# Reshaping a minibinder against a Vulcanisaeta LTD protein

We begin with a phenylalanine, perched on a loop just past the end of a β-strand, where three of the binder's helices met. It belongs to our target, an LTD domain-containing protein from Vulcanisaeta. Every structure and outcome here came from computational prediction, and none from a laboratory measurement.

The target sequence: MSCSVYLDRRAFSRGEPIYITLINLGNTPVMIGSWQIIDANGRVIYSIEPPQITISPSSSFVVVWFQLDNDGKPIDKGRYRVVWQPMVDGSTLECFSEFFDVL

The starting minibinder, 74 residues long: MSLEERLREVARRIVRIARRFLRERGMEDYFDKLERNGFAENIFVNAEDGRIIVHSNLLPEDFKEEIERELGLR

Predicted complex (target, then binder):
């Protein structure tokens, strides 16, 4: 239990911004790392490298995804989840959101 | 309202402010580029010691100051 990825809903309308929260549940600072949107089959739809930012224990970090893939194309309706890889002391954590639907 | 809920509300306000700021400068096409990748890389909100901290790496300094002023963070 080192991090959590939170969504405030589990279903979203097509095109609405989706706010994604990383929570540092550990007891040391972490670099926030990268995150991706993956579909139900594990295929990466969107990936981005965030800036070099560190958050303290119990702190949260919020990003926004506009339901576009890396080519700027709107994604299809379907089921997706977020995966995030914060870094601590040269190691990489991996935390997943709940699945969510794009309707 | 929890700290996480406040943080997400701040993020929503930042998106609205960014769109307005760029539209007023005739740069709405730049906002479309931000929607593709830039918000995830350029405009972030985190909590530190109960404070809300806004990060922006690629927008003009006066935009960061405008965000902080409108959110009451300065």
């Amino acid at each position: 239990m080192s991090c959590s990825v939170y969504l405030d809903r589990r279903a979203f309308s097509r095109g609405e911004p989706i706010y994604i929260t990383l929570i540092n549940l550990g007891n040391t600072p972490v670099m926030i790392g990268s995150w991706q949107i993956i579909d139900a089959n594990g295929r990466v739809i969107y990936s981005i490298e965030p800036p070099q930012i560190t958050i303290s224990p119990s702190s949260s970090f919020v990003v926004v995804w506009f339901q576009l893939d890396n080519d700027g194309k709107p994604i299809d309706k379907g089921r997706y989840r977020v995966v995030w890889q914060p870094m601590v002391d040269g190691s990489t954590l991996e935390c997943f959101s709940e699945f969510f639907d794009v309707l | 309202m929890s700290l996480e809920e406040r943080l997400r509300e701040v993020a929503r306000r930042i998106v609205r402010i960014a769109r307005r700021f760029l539209r007023e400068r005739g740069m709405e096409d730049y906002f479309d580029k931000l929607e593709r990748n830039g918000f995830a890389e350029n405009i972030f909100v985190n909590a530190e010691d109960g404070r809300i901290i806004v990060h922006s790496n690629l927008l003009p300094e006066d935009f960061k100051e405008e965000i902080e002023r409108e959110l009451g963070l300065r």

That phenylalanine was target F66, surrounded by binder V15, E35 and F39. The binder's first helix lay across target Y6, Y19 and V62, while its first strand paired, backbone to backbone, with target S60 and V62. Each step made one or two replacements in the best binder so far, which we will call the incumbent, and was judged against it.

## Step 1: R8K and E41A

We start with R8K in the first helix and E41A in the third, a variant expected to be a weaker binder. R8 had rested on target Y6 and V62 and hydrogen-bonded to T21, while E41 had leaned on target I48. The variant could not be placed reliably, and neither replacement could be singled out. The starting design stayed.

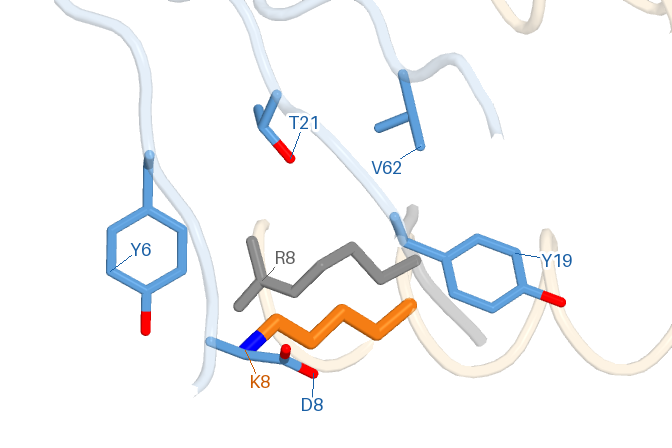
R8K, with the variant laid onto the earlier pose, showing the old side chain in gray, the new in orange, and target Y6, D8, Y19, T21 and V62 in blue. These views use one predicted model apiece and draw its polar contacts as dashes; some don't hold up in repeat predictions, and the text doesn't count them.

## Step 2: R12Y and N46I

R12Y in the first helix came with N46I in the first strand. The prediction was again a weaker binder, and both were dropped. R12 had formed a salt bridge with target D8, and N46 had touched target I55 and F61. Tyrosine cannot supply that positive charge, but with no dependable pose this remained only a possible cause.

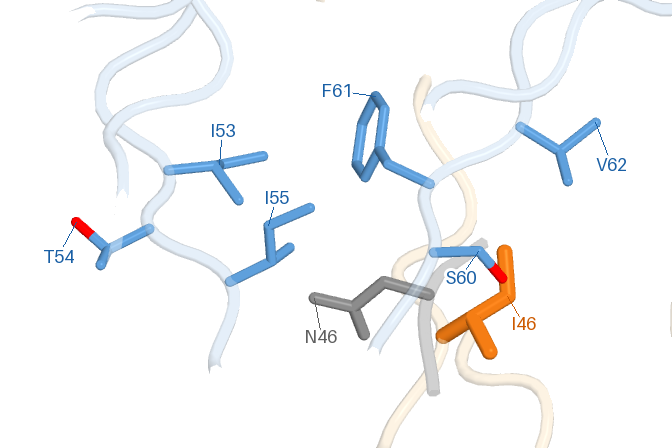
N46I near target I53, I55 and F61.

## Step 3: R8F

R8F alone was expected to make a stronger binder, and it became the incumbent. The phenylalanine gave up the hydrogen bond to target T21 but spread over target Y6, L7, D8, Y19, T21 and V62. A flat ring plausibly suited this patch with its two tyrosines. Elsewhere, a backbone hydrogen bond to target Y46 passed from binder R36 to G38.

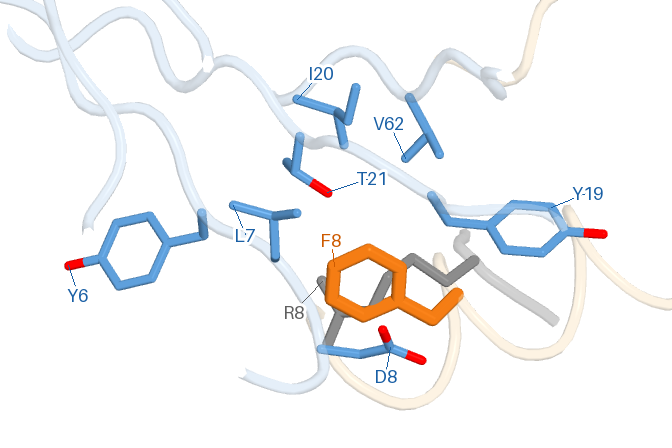
R8F among target Y6, D8, Y19, T21 and V62.

## Step 4: N46V

With N46V in the first strand, the expected strength was about the same, so the incumbent held. Valine lay against target F61 just as asparagine had. Binder E48 picked up a contact with target S59, while binder F8 lost one with target T21.

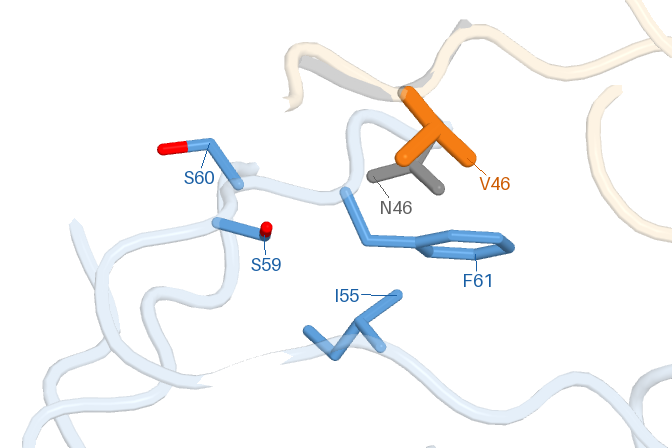
N46V beside target I55, S59, S60 and F61.

## Step 5: F8R and F44Y

Next came F8R with F44Y in the first strand, expected to be neither a stronger nor a weaker binder. Arginine covered fewer target residues but recovered its hydrogen bond to T21. The tyrosine sat on target P51, I53 and F61, as phenylalanine had. The two effects may have been small or may have cancelled, and neither replacement was kept.

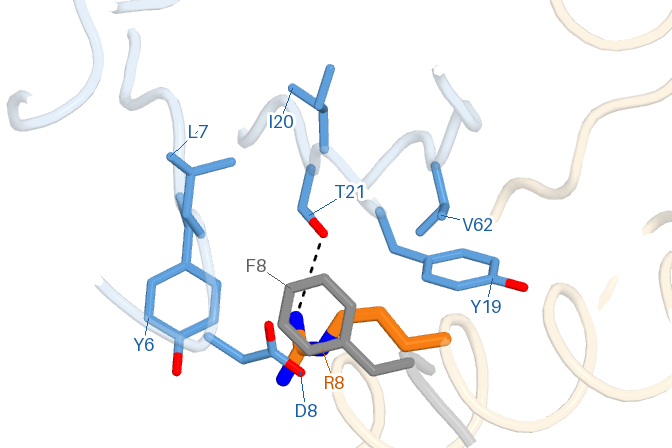
F8R among target Y6, D8, Y19, T21 and V62.

## Step 6: N37M

N37M, in the loop between the second and third helices, was expected to give a weaker binder and was set aside. In the incumbent, N37 had only grazed target Y46, and the variant had no trustworthy pose, so contacts explained little. Asparagine readily adopts turn conformations, and perhaps the loop depended on that.

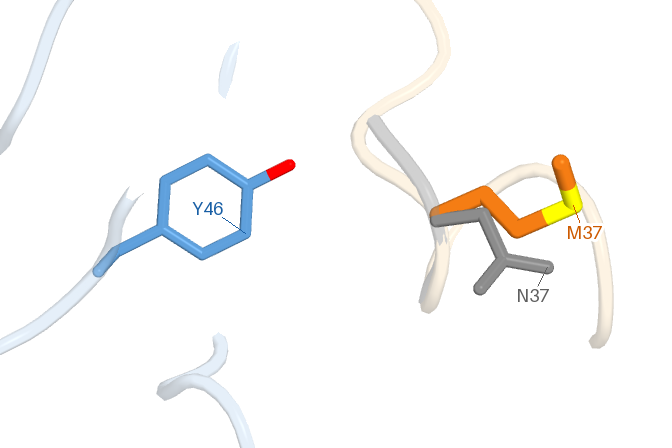
N37M beside target Y46.

## Step 7: A11W and A47K

Two alanines grew at once, through A11W and A47K, and a far weaker binder was predicted. A11 had sat against target Y19, and the backbone of A47 had hydrogen-bonded to target S59 and S60. No convincing complex emerged. The rigid tryptophan may have crowded the helix interface, or lysine may have disturbed the strand pairing. The incumbent stood.

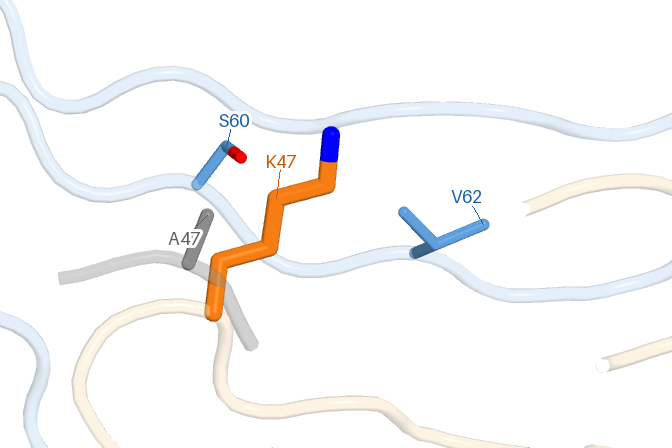
A47K beside target S60 and V62.

## Step 8: E35K and F63L

E35K in the second helix and F63L in the fourth yielded what was expected to be a stronger binder, and both were carried forward. Lysine rested on target F66 as glutamate had, and binder position 63 made no lasting target contact either way. Binder A40 gained target W35, binder E48 hydrogen-bonded to target S59, and binder R36 took back the bond to target Y46. Which replacement mattered was unclear.

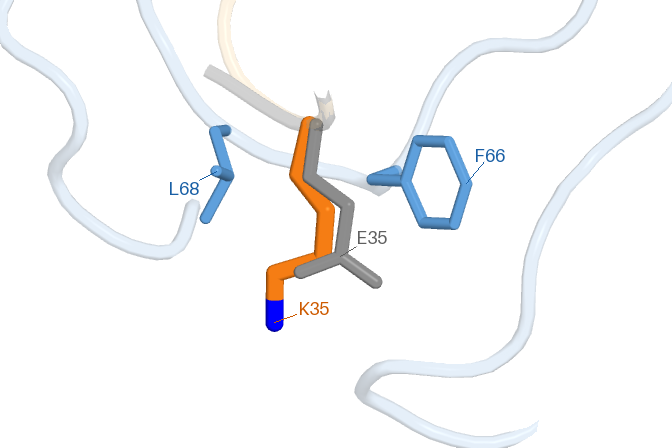
E35K beside target F66 and L68.

## Step 9: F8R and A11M

F8R returned, now with A11M one helical turn away. This variant was expected to be a stronger binder and took over as incumbent. Alanine had reached only target Y19, whereas methionine extended to V62 and V64 as well. R8 hydrogen-bonded to target T21, and binder E4 to target S60. A flexible, nonpolar chain plausibly filled spare room, although A11M was never tried alone.

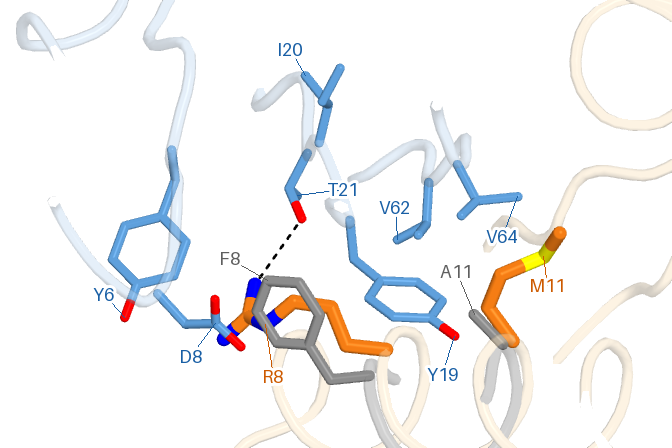
F8R and A11M over target Y6, Y19, T21, V62 and V64.

## Step 10: F39Y

F39Y added a single hydroxyl in the third helix. The result was expected to be a far weaker binder and was discarded. Both rings lay on target V64 and F66, and binder R8 even gained a salt bridge to target D8, so the contacts did not explain the drop. One reasonable inference is that burying a polar group against this greasy patch was costly.

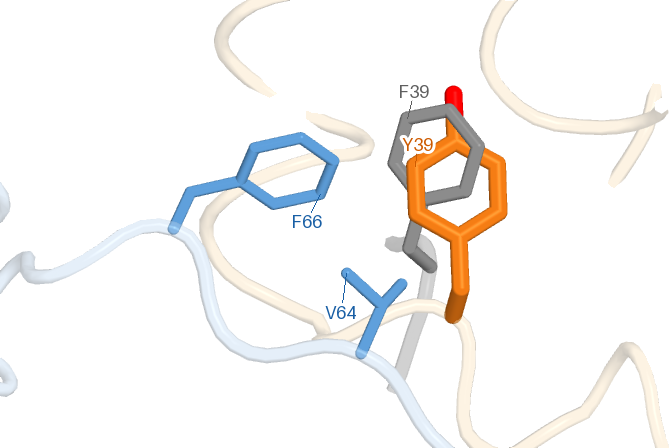
F39Y against target V64 and F66.

## Step 11: K35Y and E41R

The combination of K35Y and E41R was expected to be a weaker binder, leaving the incumbent in place. Arginine kept glutamate's contact with target I48, but tyrosine lost lysine's hold on target F66. The backbone bond from binder R36 to target Y46 also disappeared. Either loss, or the charge reversal, could have contributed.

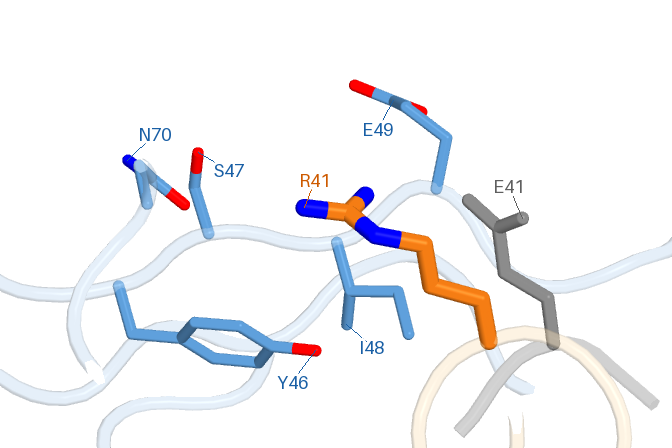
E41R near target Y46, I48, E49 and N70.

## Step 12: F39M

Back at position 39, F39M produced a binder predicted to be weaker, so phenylalanine stayed. Methionine still touched target F66 but no longer reached V64. Being nonpolar was apparently not enough, and the patch seemed to prefer a plain ring that spanned both residues.

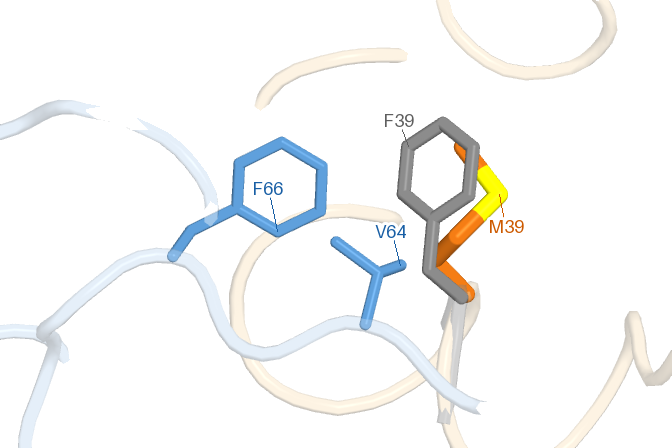
F39M against target V64 and F66.

## Step 13: R36S

R36S, at the end of the second helix, left the expected binding essentially unchanged and was not adopted. Serine lost arginine's contact with target G72 but kept the hydrogen bond to target Y46. That bond came from the binder's backbone, which may be why a much shorter side chain sufficed.

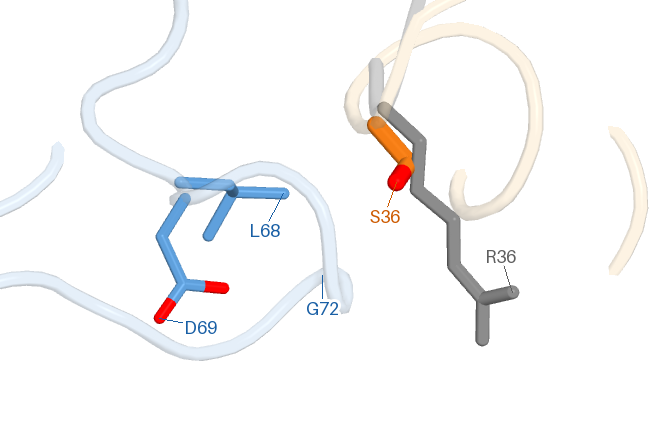
R36S near target L68, D69 and G72.

## Step 14: F39Q and V45L

Pairing F39Q with V45L was expected to make a much weaker binder, and neither went forward. F39 had covered target V64 and F66, and V45 had paired with the backbone of target V62. The variant's placement was uncertain. A polar amide on the nonpolar patch would fit the earlier results at position 39, but the leucine may have shared the blame.

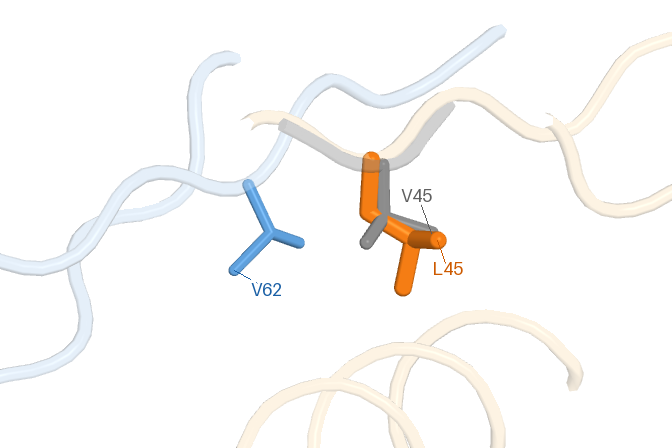
V45L beside target V62.

## Step 15: E41L and F44L

Two leucines, E41L and F44L, gave a binder expected to be weaker, and the incumbent remained. L41 left target I48 and only brushed V62 and V63. L44 touched target I55 in place of P51, I53 and F61, suggesting that it could not stand in for an aromatic ring. The first helix also lost its hydrogen bonds to target S60 and T21, despite gaining contacts with Y6 and D8.

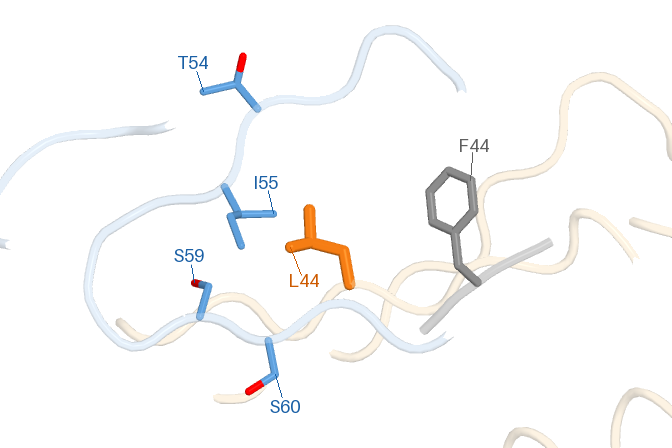
F44L near target T54, I55, S59 and S60, with the old binder laid onto the new pose.

## Step 16: L7A

L7A trimmed a side chain in the first helix, and the variant, expected to be a far stronger binder, became the incumbent. Leucine had pressed on target S60 and V62, while alanine scarcely reached V62. But notice binder E4, a turn away: it lost its hydrogen bond to target S60 and settled against target T21, I23 and S60. Removing bulk may have let the helix seat better, outweighing a few lost contacts.

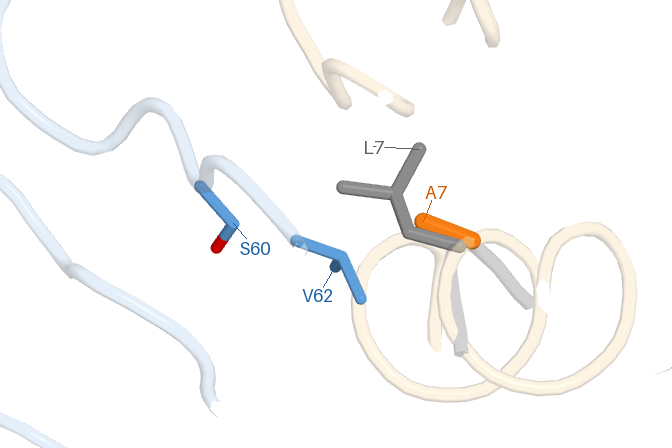
L7A beside target S60 and V62.

## Step 17: N46V

N46V came up again. This time it was expected to give a stronger binder, and it was kept. Either side chain touched target F61, but binder E4 regained its hydrogen bond to target S60, and binder E48 gained one to the backbone of target S56. Valine favors strands and may have steadied this one. Since it made no clear difference in step 4, any benefit apparently depended on the surrounding sequence.

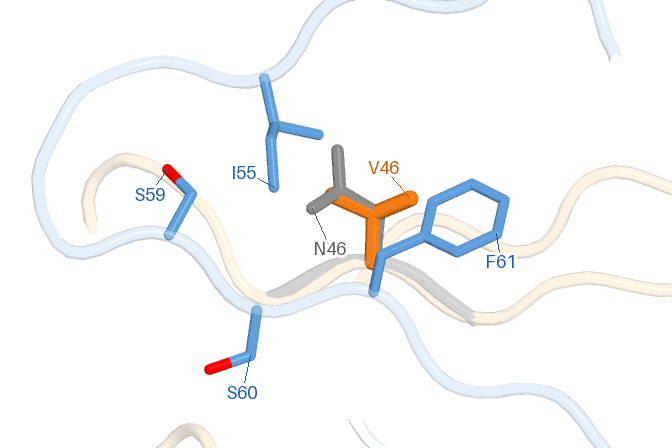
N46V beside target I55, S59, S60 and F61.

## Step 18: F31V and K35Y

With F31V and K35Y, both in the second helix, a weaker binder was expected, and the incumbent held. Valine lost F31's faint contact with target F66, while tyrosine maintained lysine's contact with that ring. Binder F44 also lost target V63. K35Y had now appeared in two unfavorable pairs, but never alone.

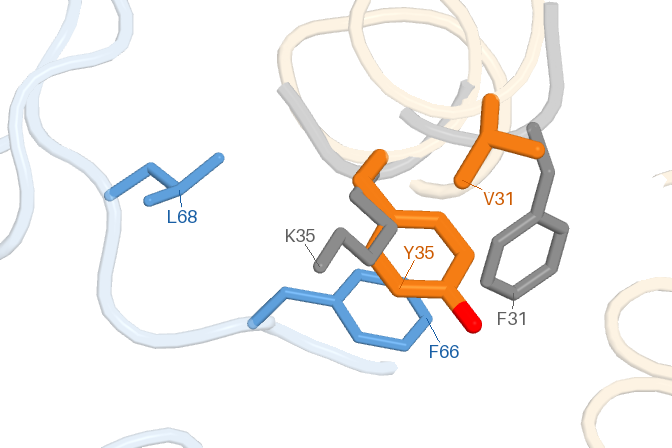
K35Y and F31V near target F66 and L68.

## The resulting design

The best design was therefore the incumbent from step 17, expected to be a far stronger binder than the start. It carried L7A, A11M, E35K, N46V and F63L, with position 8 back at arginine.

Its sequence: MSLEERAREVMRRIVRIARRFLRERGMEDYFDKLKRNGFAENIFVVAEDGRIIVHSNLLPEDLKEEIERELGLR

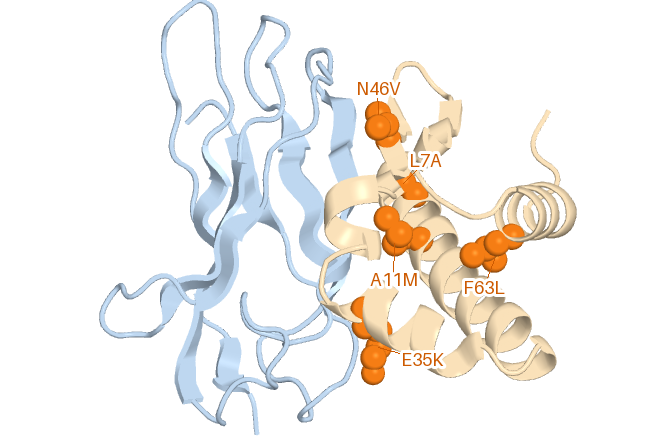
The whole final complex, with the target in pale blue, the binder in pale orange and the side chains that differ from the start as orange spheres.

So what did this target want from a binder? Along the first helix, the predictions favored a small residue at position 7 and, alongside R8, a flexible nonpolar methionine at 11 reaching target Y19, V62 and V64. Position 8 accommodated arginine or phenylalanine, depending on context, and in the best design both R8 and R12 formed salt bridges with target D8.

Along the first strand, they favored backbone pairing from positions 45 and 47 to target V62 and S60, an aromatic ring at 44 over target P51, I53 and F61, and, in the final setting, valine at 46. Tryptophan at 11 combined with lysine at 47 fared poorly, as did methionine in place of the binder's loop residue N37.

Finally, at target F66 and V64, where we began, the predictions favored phenylalanine at binder position 39. The things to avoid there were a polar group and the loss of the ring.